# Designing a minibinder against a PapC-like C-terminal domain

A tyrosine on a loop, two residues from an arginine, is the landmark of this site on the PapC-like C-terminal domain-containing protein of the Pseudomonas syringae group. All structures and changes in binding here come from prediction, not measurement.

Target: MVRFKAIVGRRVQFELVRADGSKVPLGASVEDEQGRALAVVDPGSQALVLSEQDVGSLRVRWSDQSCQAAFSLPPRDPARAYERIRVTCQ

Starting 81-residue binder: GKKIFYELIFISKKTGKPYQFLLENKKNYKYLEEYFEFIEKIQGKKATFILNIIDPKGTVIEKKEYDDQDEAYEDIKKLLQ

Modelled complex:
């Protein structure tokens, strides 16, 4: 008998695009809906998040600014090391 | 895909807070320098640096750890050439 464990966290590379087309700057904090820090934004306006949810939103903060991005992940694929998801942050 | 990925993790020695990044290709040399400069600005040189080498299925096949920022930067930069 095989006992299954819940997979904790999927590697997701989020590409963050602001509504006006500008980039989210390097070092911006990426948080969950509870304000828990998940990641920081890299120089390419991307962030690697270990997401425990398949559907949710990210809060992104830097300086005196912030934006939010909703996401929905595709079905899990065990042959993929990570998901790449582009989201609008506004 | 069948290529190797790099996961770069910085862990603050003072707070334990991790910062992680995915390096999807070896042309990210310029971003590597910018990121190390940013981390030094906010954390100083008080971090542990971890590089995970990940296969196409997401398995960590090799792990490198550094307690010295300059060593980490130079070693990782050479690896990404």

The binder's first two strands lie against the target's Arg11, Val40, Leu48 and that tyrosine, Tyr82, while its first helix meets the target's Leu26 and Pro43. Each trial substitutes residues in the incumbent, the best design so far.

## Trial 1: p.Lys17Met/p.Leu22Phe

From what the model says, p.Lys17Met/p.Leu22Phe likely diminishes binding greatly. On the binder's second strand, Lys17 grazes the target's Ala37, and Leu22 nestles among its Gln13, Leu48 and Tyr82. A phenyl ring may overcrowd that spot, but the variant has no reliable pose to check.

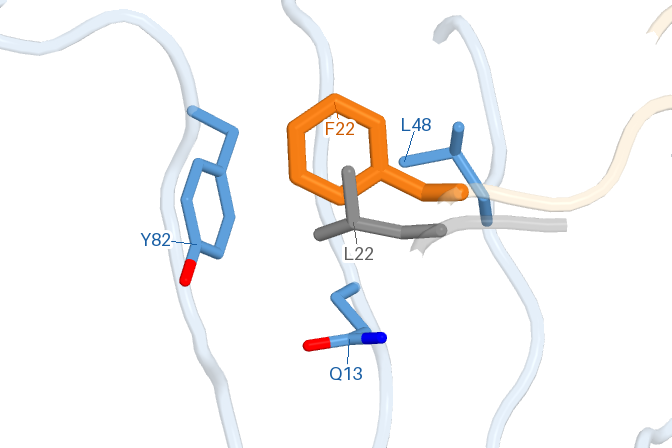
Binder p.Leu22Phe beside target Gln13, Leu48 and Tyr82, with the old side chain gray, the new one orange and target residues blue. In every panel, a dashed line is a polar contact in that particular model; the discussion ignores those that don't recur across predictions.

## Trial 2: p.Glu34Gln

With p.Glu34Gln, the binder is predicted to bind more readily, and it becomes the incumbent. Either side chain at this helix position rests on the target's Pro43. Shedding a negative charge near the target's Asp42 might help, though the contacts show no difference.

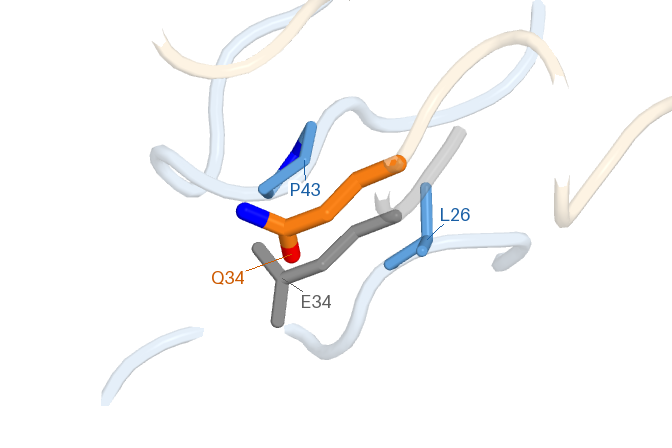
Binder p.Glu34Gln with target Leu26 and Pro43.

## Trial 3: p.Phe5Trp/p.Glu24Arg/p.Lys57Asp

Relative to the incumbent, p.Phe5Trp/p.Glu24Arg/p.Lys57Asp makes a much poorer predicted binder. Phe5 lies against the target's Ala81 and Tyr82, Glu24 pairs with its Arg84, and Lys57 skims the loop around its Ala79. Extra bulk or either charge reversal could be responsible; no dependable pose emerges.

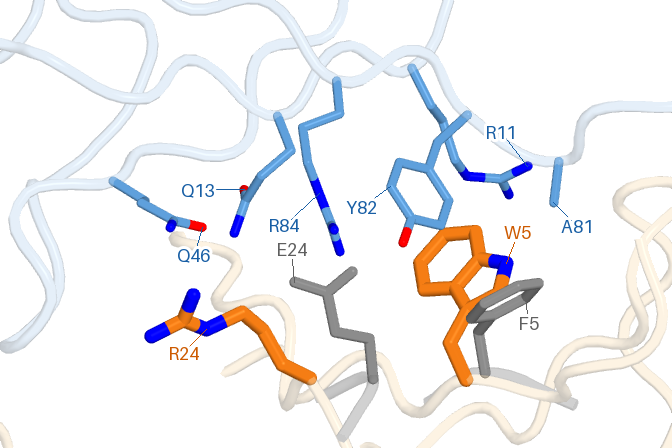
Binder p.Phe5Trp/p.Glu24Arg near target Arg11, Ala81, Tyr82 and Arg84.

## Trial 4: p.Gln20Met/p.Tyr35Ile/p.Phe49Tyr/p.Lys64Tyr

Modelling p.Gln20Met/p.Tyr35Ile/p.Phe49Tyr/p.Lys64Tyr suggests better binding, and all four carry forward. Met20 gives up glutamine's hydrogen bonds to the target backbone but keeps touching its Leu48, a plausible partner for a nonpolar chain. Ile35 retains the target's Pro43 and leaves its Asp42, while both new tyrosines lie off the interface. The target's Tyr82 now hydrogen-bonds to binder Glu7 instead of Glu24. No single substitution can claim the gain.

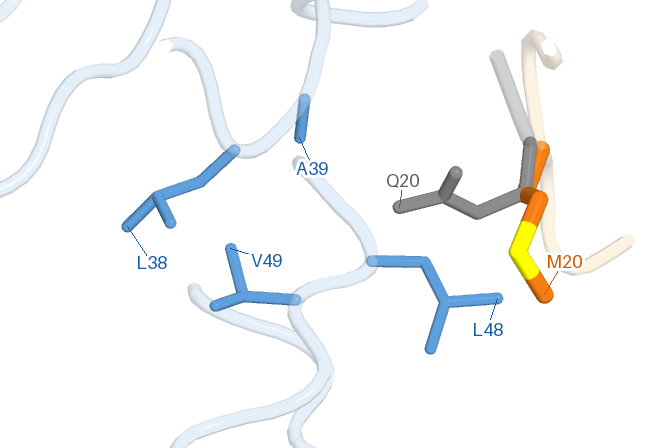
Binder p.Gln20Met with target Leu38, Ala39, Leu48 and Val49.

## Trial 5: p.Tyr19Trp

The model indicates that p.Tyr19Trp likely weakens binding. The larger ring on the second strand keeps the target's Val40 and adds its Ala39, while binder Glu7 loses its hydrogen bond to Tyr82. Wider contact does not guarantee a better fit.

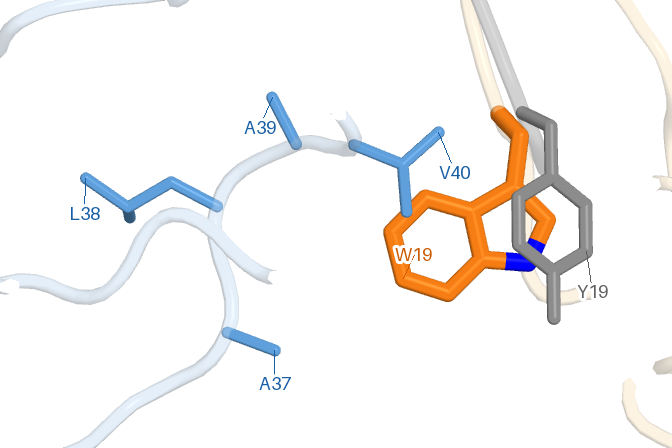
Binder p.Tyr19Trp with target Ala37, Leu38, Ala39 and Val40.

## Trial 6: p.Glu7Gln/p.Lys57Tyr

Carrying p.Glu7Gln/p.Lys57Tyr, the binder is expected to bind about as before, so the incumbent stays. Neutral Gln7 forfeits the salt bridge to the target's Arg11 and the hydrogen bond to its Tyr82. Loop residue Tyr57 settles on the target's Ala79, perhaps compensating.

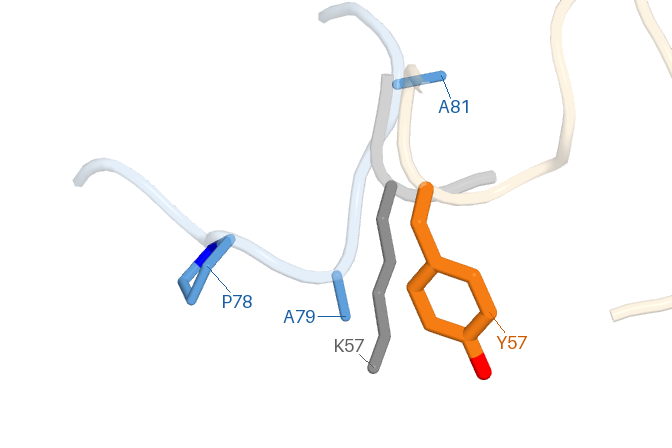
Binder p.Lys57Tyr with target Pro78, Ala79 and Ala81.

## Trial 7: p.Glu7Val/p.Gln34Val

Against the incumbent, p.Glu7Val/p.Gln34Val gives a far poorer predicted binder, with no trustworthy pose. Valine cannot make Glu7's polar links to the target's Arg11 and Tyr82. It also suits helices poorly, which may matter at position 34, beside the target's Pro43.

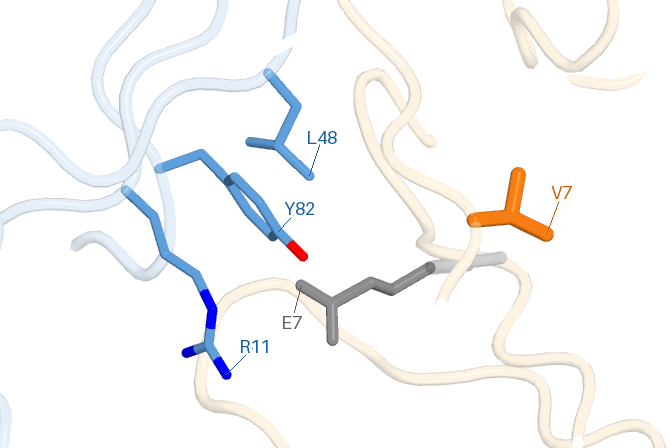
Binder p.Glu7Val, laid onto the earlier design's pose, with target Arg11, Leu48 and Tyr82.

## Trial 8: p.Leu22Ile/p.Phe38Asn

Evaluating p.Leu22Ile/p.Phe38Asn suggests poorer binding. Ile22 stays on the target's Tyr82 but trades its Gln13 for Leu48. On the helix, Asn38 keeps only the target's Leu26, where phenylalanine also reaches Gly27 and Val40. Either the altered branching or a polar amide on this nonpolar patch could be the cost.

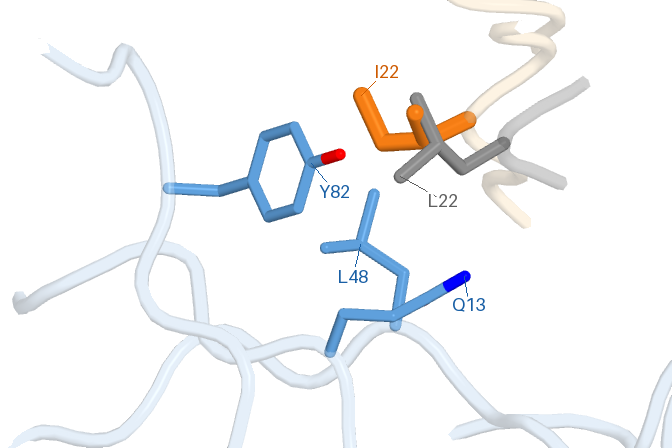
Binder p.Leu22Ile with target Gln13, Leu48 and Tyr82.

## Trial 9: p.Phe5Tyr/p.Gln34Glu

By the model's account, p.Phe5Tyr/p.Gln34Glu likely leaves binding about the same, and neither is kept. Tyr5 covers the target's Ala81 and Tyr82 as phenylalanine does, and Glu34 still meets its Pro43. Since this undoes trial 2, either Tyr5 offsets a loss or glutamine's advantage depends on context.

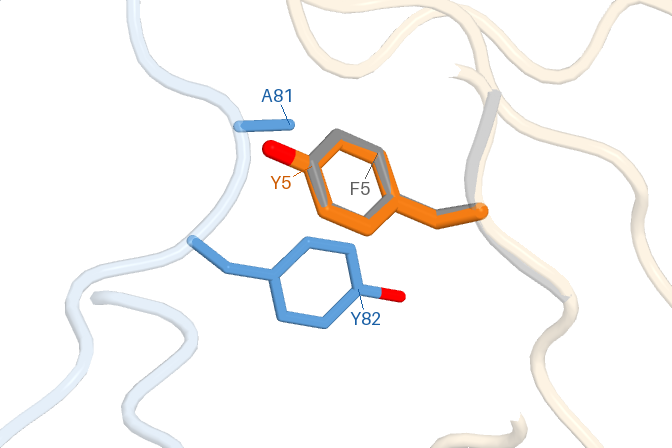
Binder p.Phe5Tyr with target Ala81 and Tyr82.

## Trial 10: p.Glu7Ser/p.Phe38His/p.Gly58Glu

With p.Glu7Ser/p.Phe38His/p.Gly58Glu, the binder is predicted to bind far less readily. Short Ser7 loses hold of the target, His38 lets go of the target's Val40, and the pose shifts. Loop residue Glu58 forms salt bridges with the target's Arg11 and Arg76, but these do not rescue the combination.

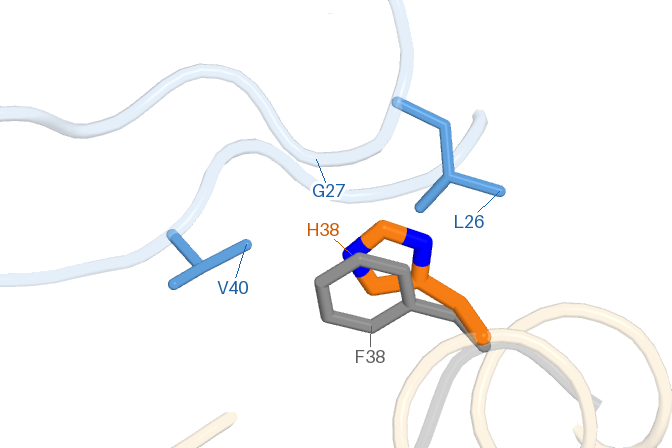
Binder p.Phe38His with target Leu26, Gly27 and Val40.

## Trial 11: p.Phe21Val

Compared with the incumbent, p.Phe21Val makes a much poorer binder in the model. Phe21 reaches from the second strand onto the target's Val40 and Asp42, whereas valine only brushes its Leu48. Binder Ile35 also slips off the target's Pro43. As a lone substitution, this is good evidence that the ring fills important space.

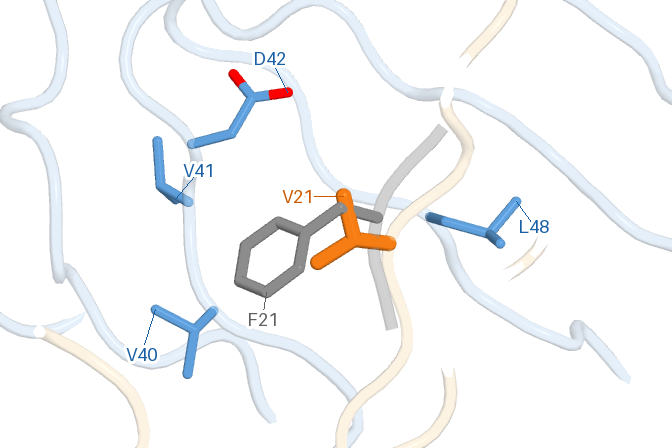
Binder p.Phe21Val with target Val40, Val41, Asp42 and Leu48.

## Trial 12: p.Tyr19Met/p.Met20Tyr/p.Glu24Arg/p.Ile54Trp

Modelling p.Tyr19Met/p.Met20Tyr/p.Glu24Arg/p.Ile54Trp suggests essentially unchanged binding, so the incumbent stays. Met19 holds the target's Val40, Tyr20 loosens from its Leu48, and Arg24 faces a like charge in its Arg84. Binder Glu7 loses its polar links too. On the third strand, Trp54 extends from the target's Tyr82 to Arg11 and Ala81, possibly balancing those losses.

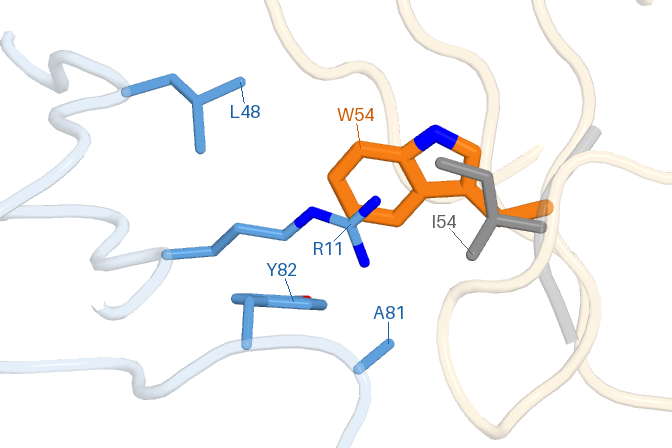
Binder p.Ile54Trp with target Arg11, Leu48, Ala81 and Tyr82.

## Trial 13: p.Lys3Tyr/p.Phe5Leu/p.Tyr31Leu/p.Ile54Ser

From what the model says, p.Lys3Tyr/p.Phe5Leu/p.Tyr31Leu/p.Ile54Ser likely diminishes binding. Tyr3 removes a positive charge near the target's Arg84, but the other side chains shrink: Leu5 loses the target's Ala81, Leu31 its Gly44, and Ser54 its Tyr82. Thinner packing plausibly outweighs the relieved repulsion.

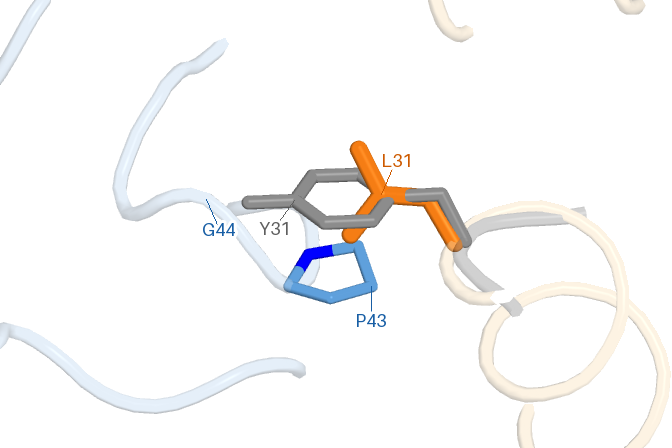
Binder p.Tyr31Leu with target Pro43 and Gly44.

## Trial 14: p.Pro56Glu/p.Gln69Lys

Given p.Pro56Glu/p.Gln69Lys, the binder is expected to bind much as before, and the pair is dropped. Loop position 56 hydrogen-bonds to the target's Ala81 backbone to backbone, which either residue can do. Position 69, on the second helix, lies off the interface.

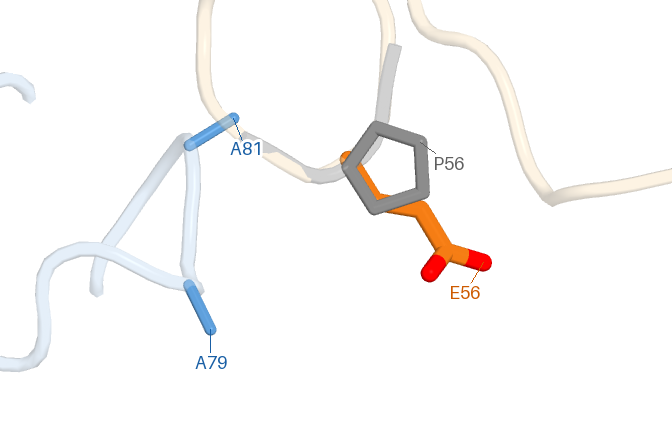
Binder p.Pro56Glu with target Ala79 and Ala81.

## Trial 15: p.Phe38Ala/p.Pro56Glu

Relative to the incumbent, p.Phe38Ala/p.Pro56Glu makes a better predicted binder, and both carry forward. Ala38 touches only the target's Leu26, but binder Ile39 and Ile42 now reach its Val40. Glu56 keeps the backbone bond. Trial 14 points toward alanine as the cause, though it is never tested alone. Small, nonpolar and helix-friendly, it may let the helix seat better than phenylalanine, asparagine or histidine do.

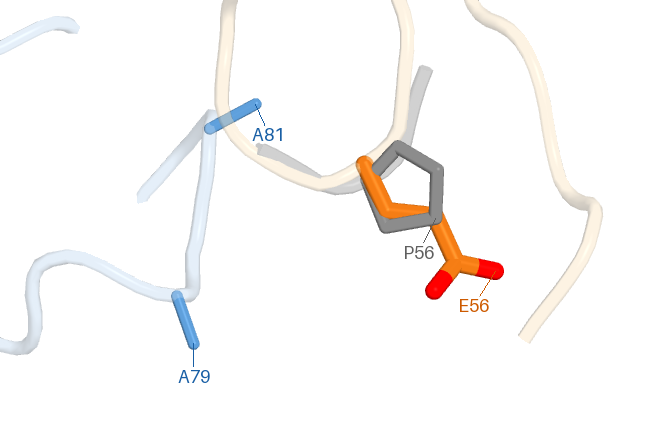
Binder p.Pro56Glu with target Ala79 and Ala81.

## Trial 16: p.Phe5Leu/p.Glu7Tyr/p.Met20Val/p.Ile42Trp

Evaluating p.Phe5Leu/p.Glu7Tyr/p.Met20Val/p.Ile42Trp suggests far poorer binding. Leu5 loses the target's Ala81, Tyr7 lies against its Arg11 without a salt bridge, and Val20 falls away from its Leu48 and Leu50. Trp42 spreads over the target's Leu26, Gly27 and Val40, perhaps displacing binder Phe21 and Ile39, which both leave Val40.

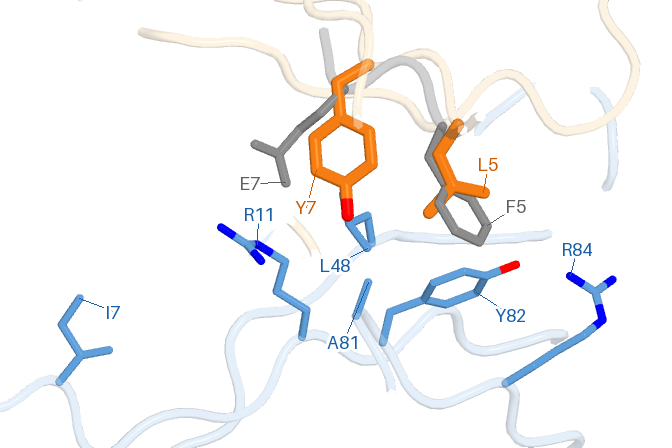
Binder p.Glu7Tyr/p.Phe5Leu with target Arg11, Leu48, Ala81 and Tyr82.

## Trial 17: p.Lys2Asn/p.Tyr29Glu/p.Ile39Met

The model indicates that p.Lys2Asn/p.Tyr29Glu/p.Ile39Met likely enhances binding, so all three are kept. Loop positions 2 and 29 make no lasting target contact, and Met39 sits on the target's Val40 as isoleucine does. Binder Tyr31 gains a hydrogen bond to the target's Asp42, and Tyr19 reaches its Ala37. Which substitution drives this is unclear.

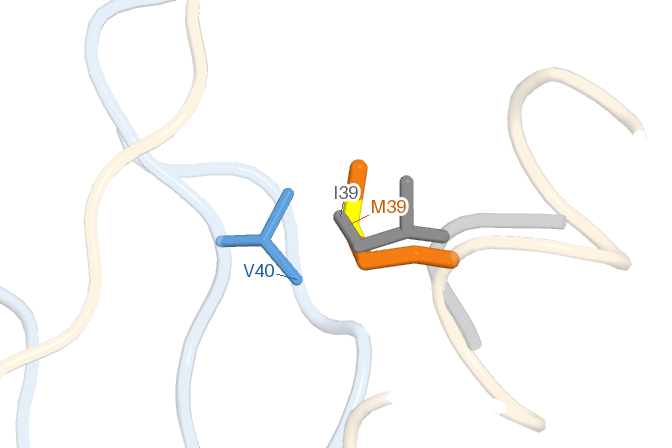
Binder p.Ile39Met with target Val40.

## The resulting design

The best design combines trials 2, 4, 15 and 17. It has a confidently modelled interface and is predicted to bind far better than the start.

Final sequence: GNKIFYELIFISKKTGKPYMFLLENKKNEKYLEQIFEAMEKIQGKKATYILNIIDEKGTVIEKYEYDDQDEAYEDIKKLLQ

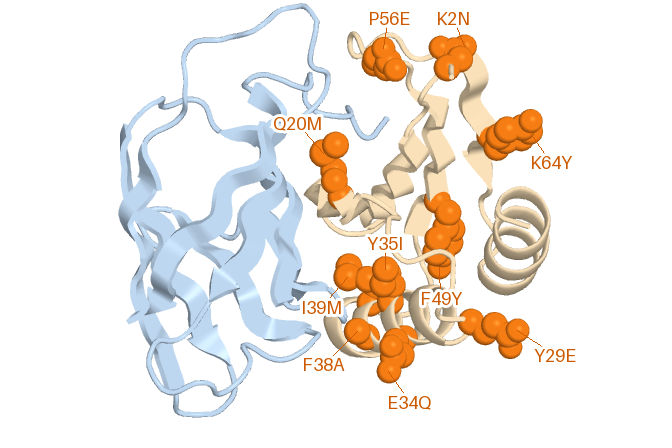
The whole final complex, with the target pale blue, the binder pale orange and side chains that differ from the start as orange spheres.

## What this target wants

The predictions favor nonpolar coverage of the target's Val40, above all by binder Phe21, supported by Tyr19, Met39 and Ile42, with a small alanine at 38. Binder Met20 suits the target's Leu48 and Leu50, while Tyr31, Gln34 and Ile35 cover its Pro43.

Around the target's Tyr82, they favor phenylalanine or tyrosine at binder position 5 and leucine at 22. Binder Glu7 and Glu24 complement the target's Arg11 and Arg84, although each salt bridge can be lost in some combinations without a predicted penalty. Position 56 contributes through its backbone.

The clearest things to avoid are valine at binder position 21 and tryptophan at 19. With less certainty, since they appear only in combinations, the predictions also disfavor valine, serine or tyrosine at 7, leucine or tryptophan at 5, phenylalanine or isoleucine at 22, polar residues at 38 and tryptophan at 42.